Researcher: The target is a bacterial cyclophilin-like domain-containing protein, with this sequence: MPLMPQTTFAQQQTPSNGQERGMNISMLAGDKVVTFHLEDSATTRDFVAMLPLELRLEDYAATEKIGTLPRKLDVSGAAAGSTPVEGDIAYYAPWGNLAIYHKGFEYSPGLVRLGRIKSGIETIRKPGAVAVRFEVTKD

The starting nanobody, numbered sequentially along its chain, is: QVQLVESGGGLVRTGGSLRLSCAASGSLGEIFRTKWYRQAPGLQREWIATIVNEEFTGYASSVEGRFTGSRENEETVYLYLNNLEPEDTAVYYCEVGIKETKRTYWGQGTQVTVSS

This is the structural model for those sequences.
Amino acid sequence: MPLMPQTTFAQQQTPSNGQERGMNISMLAGDKVVTFHLEDSATTRDFVAMLPLELRLEDYAATEKIGTLPRKLDVSGAAAGSTPVEGDIAYYAPWGNLAIYHKGFEYSPGLVRLGRIKSGIETIRKPGAVAVRFEVTKD
Amino acid sequence: QVQLVESGGGLVRTGGSLRLSCAASGSLGEIFRTKWYRQAPGLQREWIATIVNEEFTGYASSVEGRFTGSRENEETVYLYLNNLEPEDTAVYYCEVGIKETKRTYWGQGTQVTVSS
């Protein structure tokens, strides 16, 4: 695949920073921190409205960690499905769970991409169930 | 050893229809998602459908509108093949994911042959 057909970053047409186009969140797992950037959508806003949130994450399919959310998220306007890649954080509507990918997987109907890992992916790759707390990133 | 069995293939004329089934032998557990693939001789296996339930399905553009998946029960899934064309001739495979074990299983395939 060739390089993206756009764009130089040399222009001064700066967009607003990420607060207007998304939100940063942190996942605390013991003394480890994983950070994510979430895109702005009905689904991500609904997820962020639940924070802070404690979950137990478990390994699934050798590609991801998952944790069941306490309620279903609003998927209005979401695509019918998505093809996850390493580093994606997503919501799987058929089961009502959060999914955090450390390997890619095939197209999945009902999978709503929320955003991406910014740092700490090794905590996601480490085998084993883990208790975590999600919160809006301070500052 | 638990087996996943596709059936319902056969010889059909252009414009005809078939119903493929994908069923687990023994107690695999609950199928949470079924994928269908096909492979014509000498070609790579092609994904054609993913069926989670009636609400969450996806189809390759080559079969969308003609093929429809449905879930019969926790152990059996169907794929309805309508308006078949000679280009649909292939061995059709299902691959299922099992909710309880988090494992996937492939069937051995069922032949579909569409004559002109």

Modeller: All the structures and binding outcomes here are computed predictions, not measurements.

Researcher: True or false: the I31V variant is predicted to bind less tightly than the starting nanobody.

Modeller: False; it is predicted to bind far more tightly, and becomes the reference. The change trims one methyl group from a CDR1 side chain that makes no lasting contact with the target before or after. Elsewhere, the binder's K102 loses its salt bridge to the target's E58. The contacts don't explain the gain.

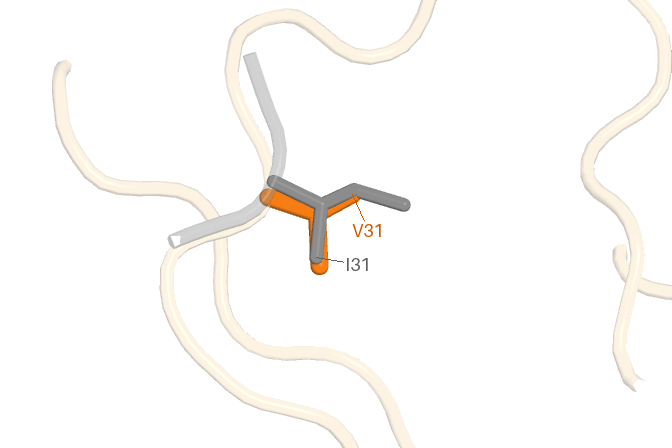
I31V has no target residue near enough to draw; in the close-ups, old side chains are gray, new ones orange and target residues blue. The close-ups each come from a single predicted structure, whose polar contacts are dashed; the text follows the consensus of the predictions, so the two can differ.

Researcher: If we make R33K/F56W, do we lose affinity?

Modeller: Yes, predicted affinity falls sharply. In the reference, R33 in CDR1 forms a salt bridge with the target's E106, and F56 in CDR2 rests against the target's A93, P94, P109 and G110. The variant has no reliable bound arrangement. Lysine keeps the charge with less reach, and tryptophan enlarges the ring, so either could be responsible.

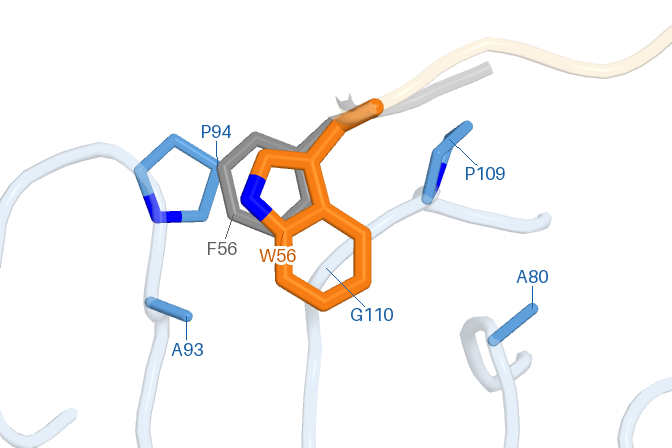
F56W is shown with target residues A80, A93, P94, P109 and G110.

Researcher: Does K35H/F56W sacrifice binding strength?

Modeller: Yes, a great deal of predicted strength is sacrificed, and the binder cannot be placed with confidence. Its K35, in CDR1, normally lies against the target's E106 and forms a second salt bridge to it. Histidine is shorter and mostly uncharged, but with tryptophan again at 56, the two effects can't be separated.

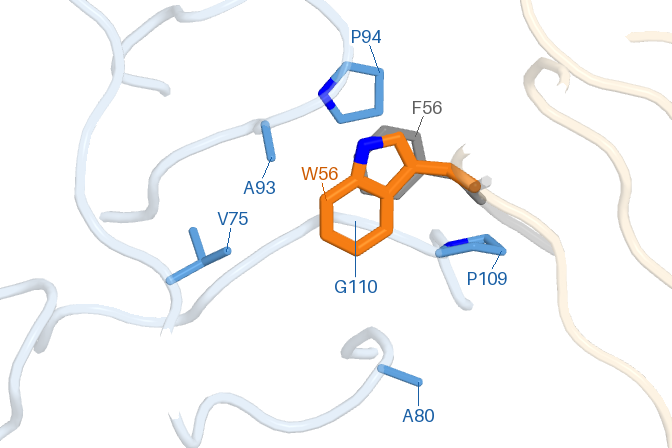
F56W appears beside target residues V75, A80, A93, P94, P109 and G110.

Researcher: Will K35R/F56M let the binder engage the target more strongly?

Modeller: No, far less strongly in the prediction, with no dependable docking. Arginine keeps the charge that pairs with the target's E106 but has a broader tip. Methionine stays hydrophobic but lacks a flat ring to lay against the target's prolines. Shape may matter at either site.

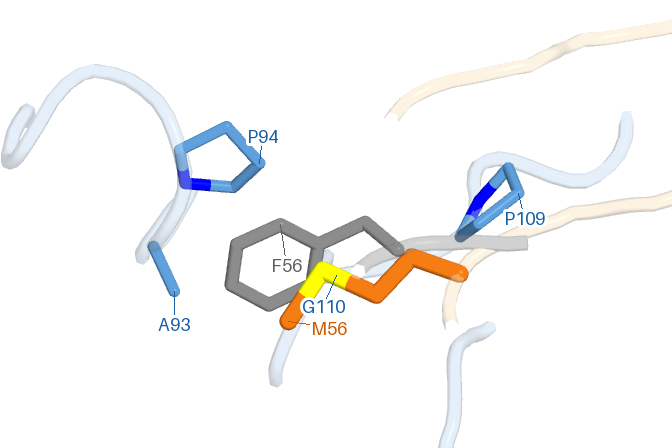
F56M is drawn with target residues A93, P94, P109 and G110.

Researcher: True or false: the F32L/F56L variant is expected to bind less tightly than the reference.

Modeller: True, it is expected to bind much less tightly. In the reference, F32 in CDR1 leans on the target's W95, while F56 covers the patch around the target's P94 and P109. Both rings give way to smaller, branched side chains, and no convincing complex emerges. This design alone can't tell us which ring is missed.

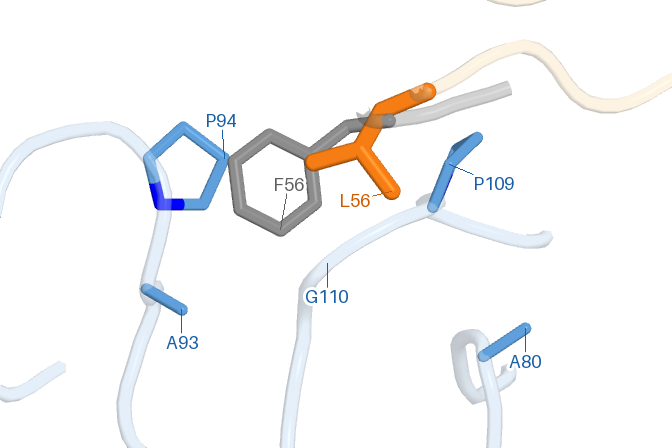
F56L is shown among target residues A80, A93, P94, P109 and G110.

Researcher: If we make R33F/F56Y, does affinity drop?

Modeller: Yes, modelled affinity drops steeply, and the binder's placement becomes uncertain. Phenylalanine at 33 cannot form the salt bridge to the target's E106. Tyrosine keeps the ring at 56 but brings a hydroxyl to a largely nonpolar patch. Either could be costly.

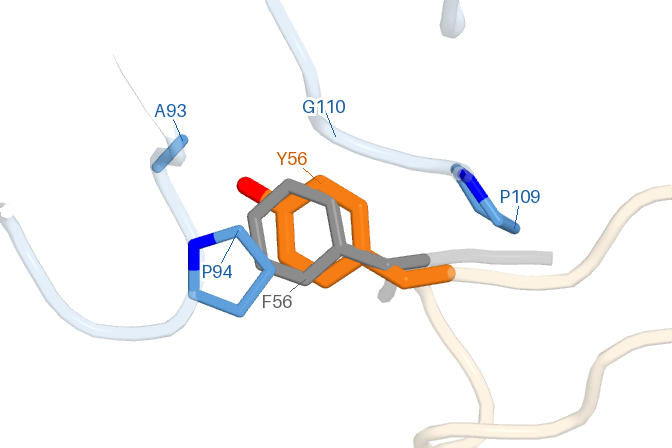
F56Y appears with target residues A93, P94, P109 and G110.

Researcher: Does V52I cost binding strength?

Modeller: Yes, it costs much of the predicted strength. The binder's V52, in CDR2, sits against the target's P94. Isoleucine adds just one carbon, yet no reliable bound arrangement remains. I infer that the fit here leaves little spare room.

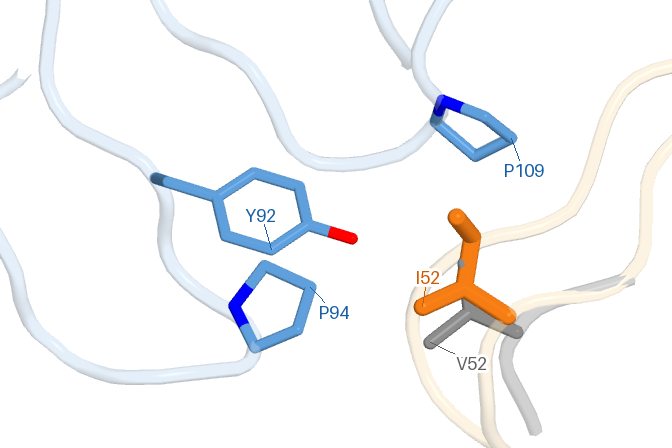
V52I, laid onto the earlier design's pose, is shown with target residues Y92, P94 and P109.

Researcher: Will K35H alone let the binder engage the target more strongly?

Modeller: No, it is predicted to engage far less strongly, again without a dependable docking. So this change is damaging even with F56 intact. Lysine offers the target's E106 both a chain to lie against and a positive tip, and histidine probably lacks the reach and charge to replace it.

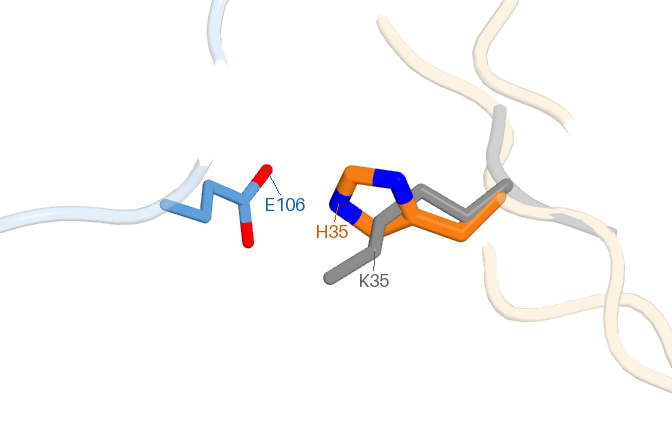
K35H, laid onto the earlier design's pose, is drawn with the target's E106.

Researcher: True or false: the F32L/T57V variant is predicted to bind less tightly than the reference.

Modeller: False; it is predicted to bind more tightly, and becomes the new reference, carrying I31V/F32L/T57V. Where the binder's F32 lay against the target's W95, L32 meets both W95 and F105, so a branched side chain may nestle better between those rings. In CDR2, T57V swaps a hydroxyl for a methyl, and both versions only graze the target's P109. The added contact is suggestive, but neither change is tested alone, so the credit belongs to the pair.

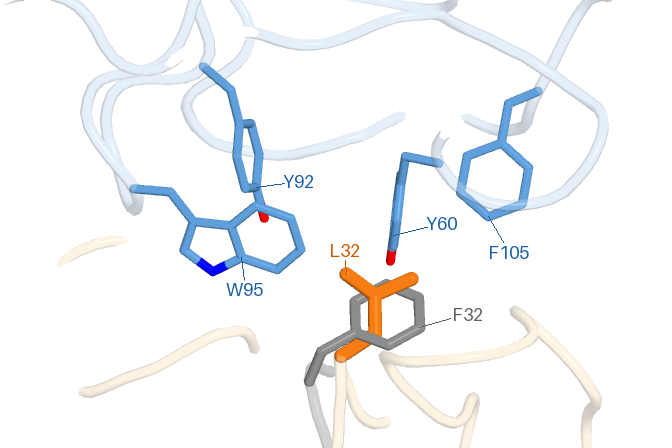
F32L is shown with target residues Y60, Y92, W95 and F105, the old binder laid onto the new pose.

Researcher: If we make V57W/G58I, do we lose affinity?

Modeller: Yes, predicted affinity falls, and the reference stands. Despite its size, the binder's W57 only brushes the target's P109, as valine did. Next to it in CDR2, G58 skims the target's Y107 and P109, whereas I58 presses against Y107. Meanwhile, the binder's framework residue W47 loses its own contact with that tyrosine. The new contact may simply displace a better one, though the change at 57 could also contribute.

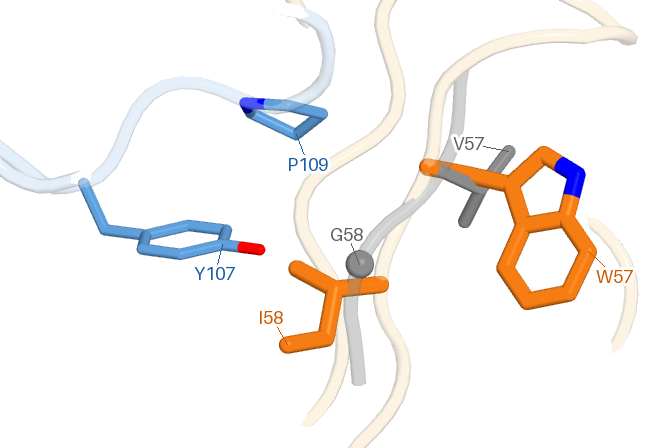
G58I and V57W appear with target residues Y107 and P109.

Researcher: Does R33K alone sacrifice binding strength?

Modeller: Yes, the predicted sacrifice is large, and the binder can no longer be placed with confidence. A positive charge at 33 is apparently not enough. The salt bridge to the target's E106 probably depends on arginine's longer reach and its flat tip, which can donate several hydrogen bonds.

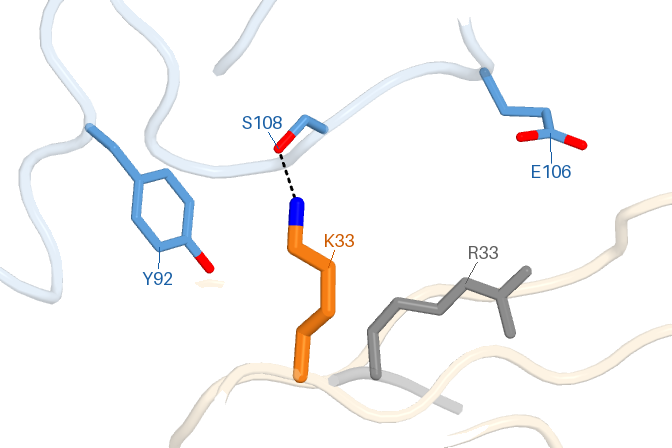
R33K is drawn with target residues Y92, E106 and S108.

Researcher: Will R33T/F56K let the binder engage the target more strongly?

Modeller: No, far less strongly in the prediction, and no convincing complex forms. Threonine is short and neutral, so it cannot reproduce arginine's salt bridge to the target's E106. Lysine puts a charge where phenylalanine covered the target's alanine, prolines and glycine. Both look unfavorable, but their shares are unknown.

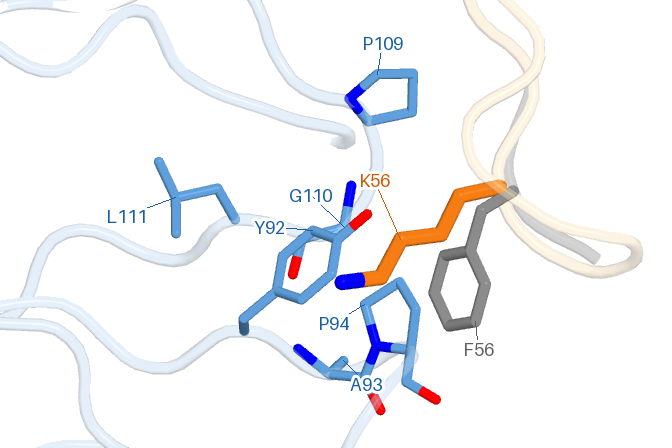
F56K, laid onto the earlier design's pose, is shown with target residues Y92, A93, P94, P109, G110 and L111.

Researcher: True or false: the V52L variant is expected to bind less tightly than the reference.

Modeller: True, it is expected to bind much less tightly. In the current reference, the binder's V52 touches both P94 and P109 of the target. With leucine, as with isoleucine, the docking becomes unreliable. Two differently branched side chains, each one carbon larger, fare badly, which suggests that size is the constraint.

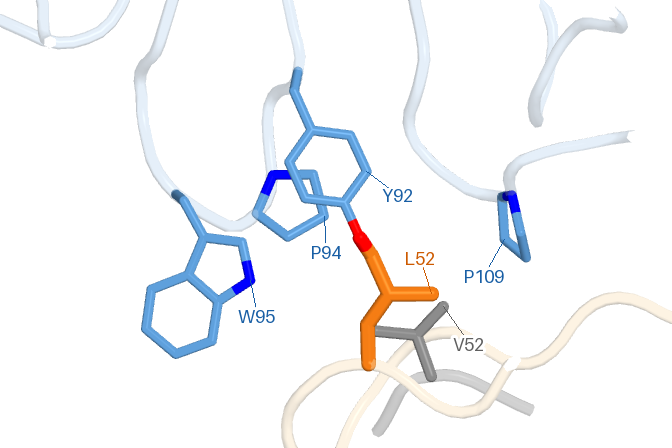
V52L appears among target residues Y92, P94, W95 and P109.

Researcher: If we make F56L alone, do we lose affinity?

Modeller: Yes, modelled affinity falls heavily, with no trustworthy bound arrangement. Leucine is hydrophobic too, but probably cannot cover the target's A93, P94, P109 and G110 as phenylalanine does; aromatic faces often stack well on proline rings. Since the reference already contains L32, this also points to position 56 as the likely trouble in F32L/F56L.

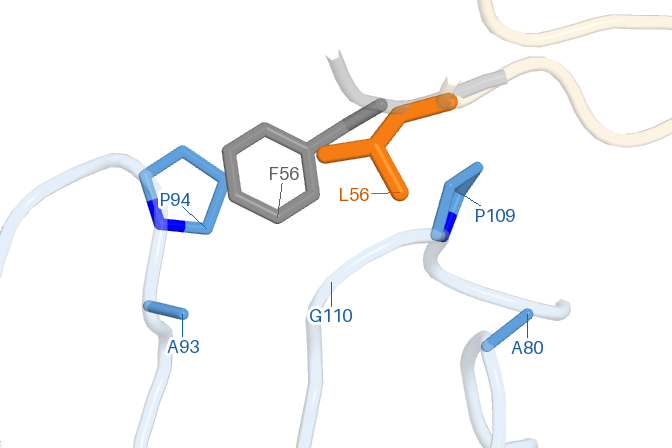
F56L is drawn with target residues A80, A93, P94, P109 and G110.

Researcher: Does G58M give up binding strength?

Modeller: Yes, it gives up a large amount of predicted strength. The binder's M58 lies against the target's Y107, which glycine hardly reached. But the binder's W47 loses contact with Y107, and its K35 no longer packs against the target's E106. Both replacements at 58 coincide with losing the W47 contact, so glycine's value may be the room it leaves for the tyrosine.

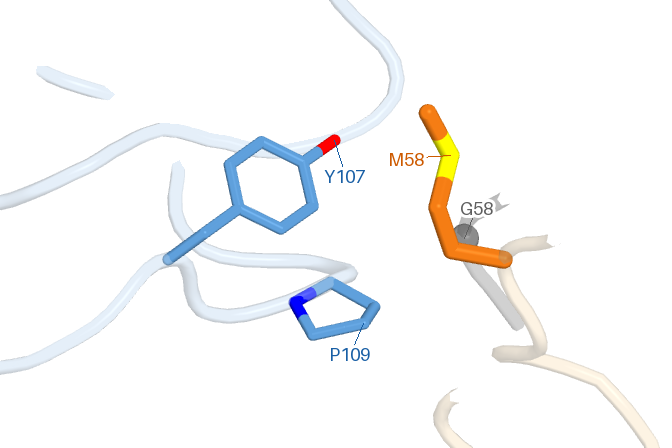
G58M is shown with target residues Y107 and P109.

Researcher: Will K99L/E100Q let the binder engage the target more strongly?

Modeller: No, it is predicted to engage far less strongly. Both changes are in CDR3. Like the binder's K99, L99 makes a backbone hydrogen bond to the target's Y60 and rests on its W95. The binder's E100 grazes the target's Y60 and A61, and Q100 grazes only Y60. Two charges disappear, but such similar contacts don't explain so large a loss.

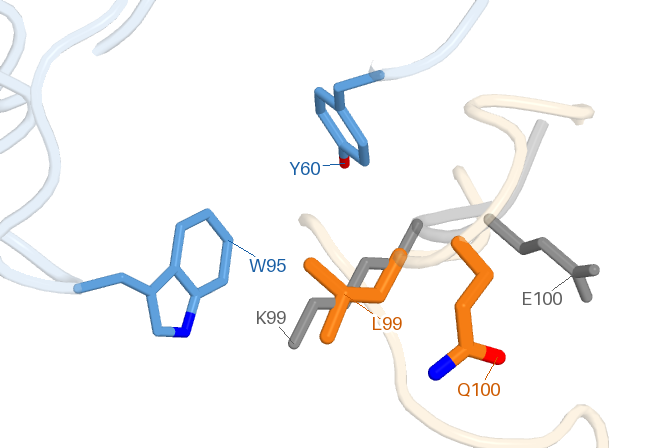
K99L and E100Q appear with target residues Y60 and W95.

Researcher: Which design comes out best overall?

Modeller: I31V/F32L/T57V, which has a confidently modelled interface and is predicted to bind far more tightly than the starting nanobody. Its sequence is: QVQLVESGGGLVRTGGSLRLSCAASGSLGEVLRTKWYRQAPGLQREWIATIVNEEFVGYASSVEGRFTGSRENEETVYLYLNNLEPEDTAVYYCEVGIKETKRTYWGQGTQVTVSS

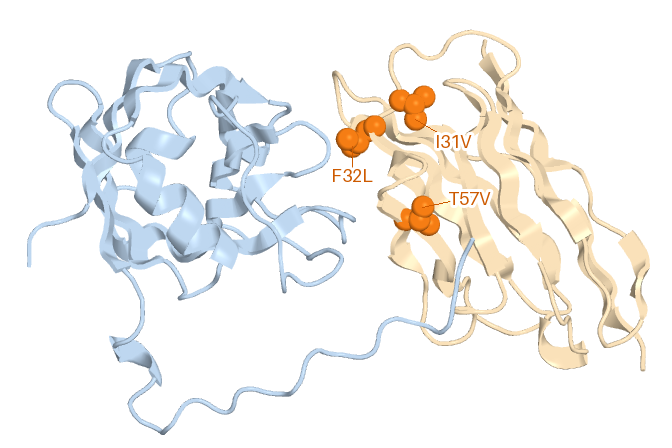
The whole final complex shows the target in pale blue and the binder in pale orange, with side chains that differ from the start as orange spheres.

Researcher: What does this target want from a binder?

Modeller: The predictions favor arginine at binder position 33 and lysine at 35, both paired with the target's E106. For the target's loop patch around P94 and P109, they favor phenylalanine at 56 and a compact valine at 52, with the binder's T50 also meeting P109. Glycine at 58 appears to leave room for the binder's W47 to reach the target's Y107.

Leucine at 32 suits the target's W95 and F105, although its benefit is seen only together with valine at 57. Valine at 31 is favored without an evident contact. In CDR3, the predictions favor keeping K99 and E100. The binder's K102, never varied, lies against the target's Y60, A61 and F105, hydrogen bonds to its T63 and forms a salt bridge with its E64.

The predictions argue against enlarging binder positions 52 or 58, losing the ring at 56, or disturbing the charged pair at 33 and 35. Even swaps that look conservative, such as R33K and V52I, carry large predicted costs.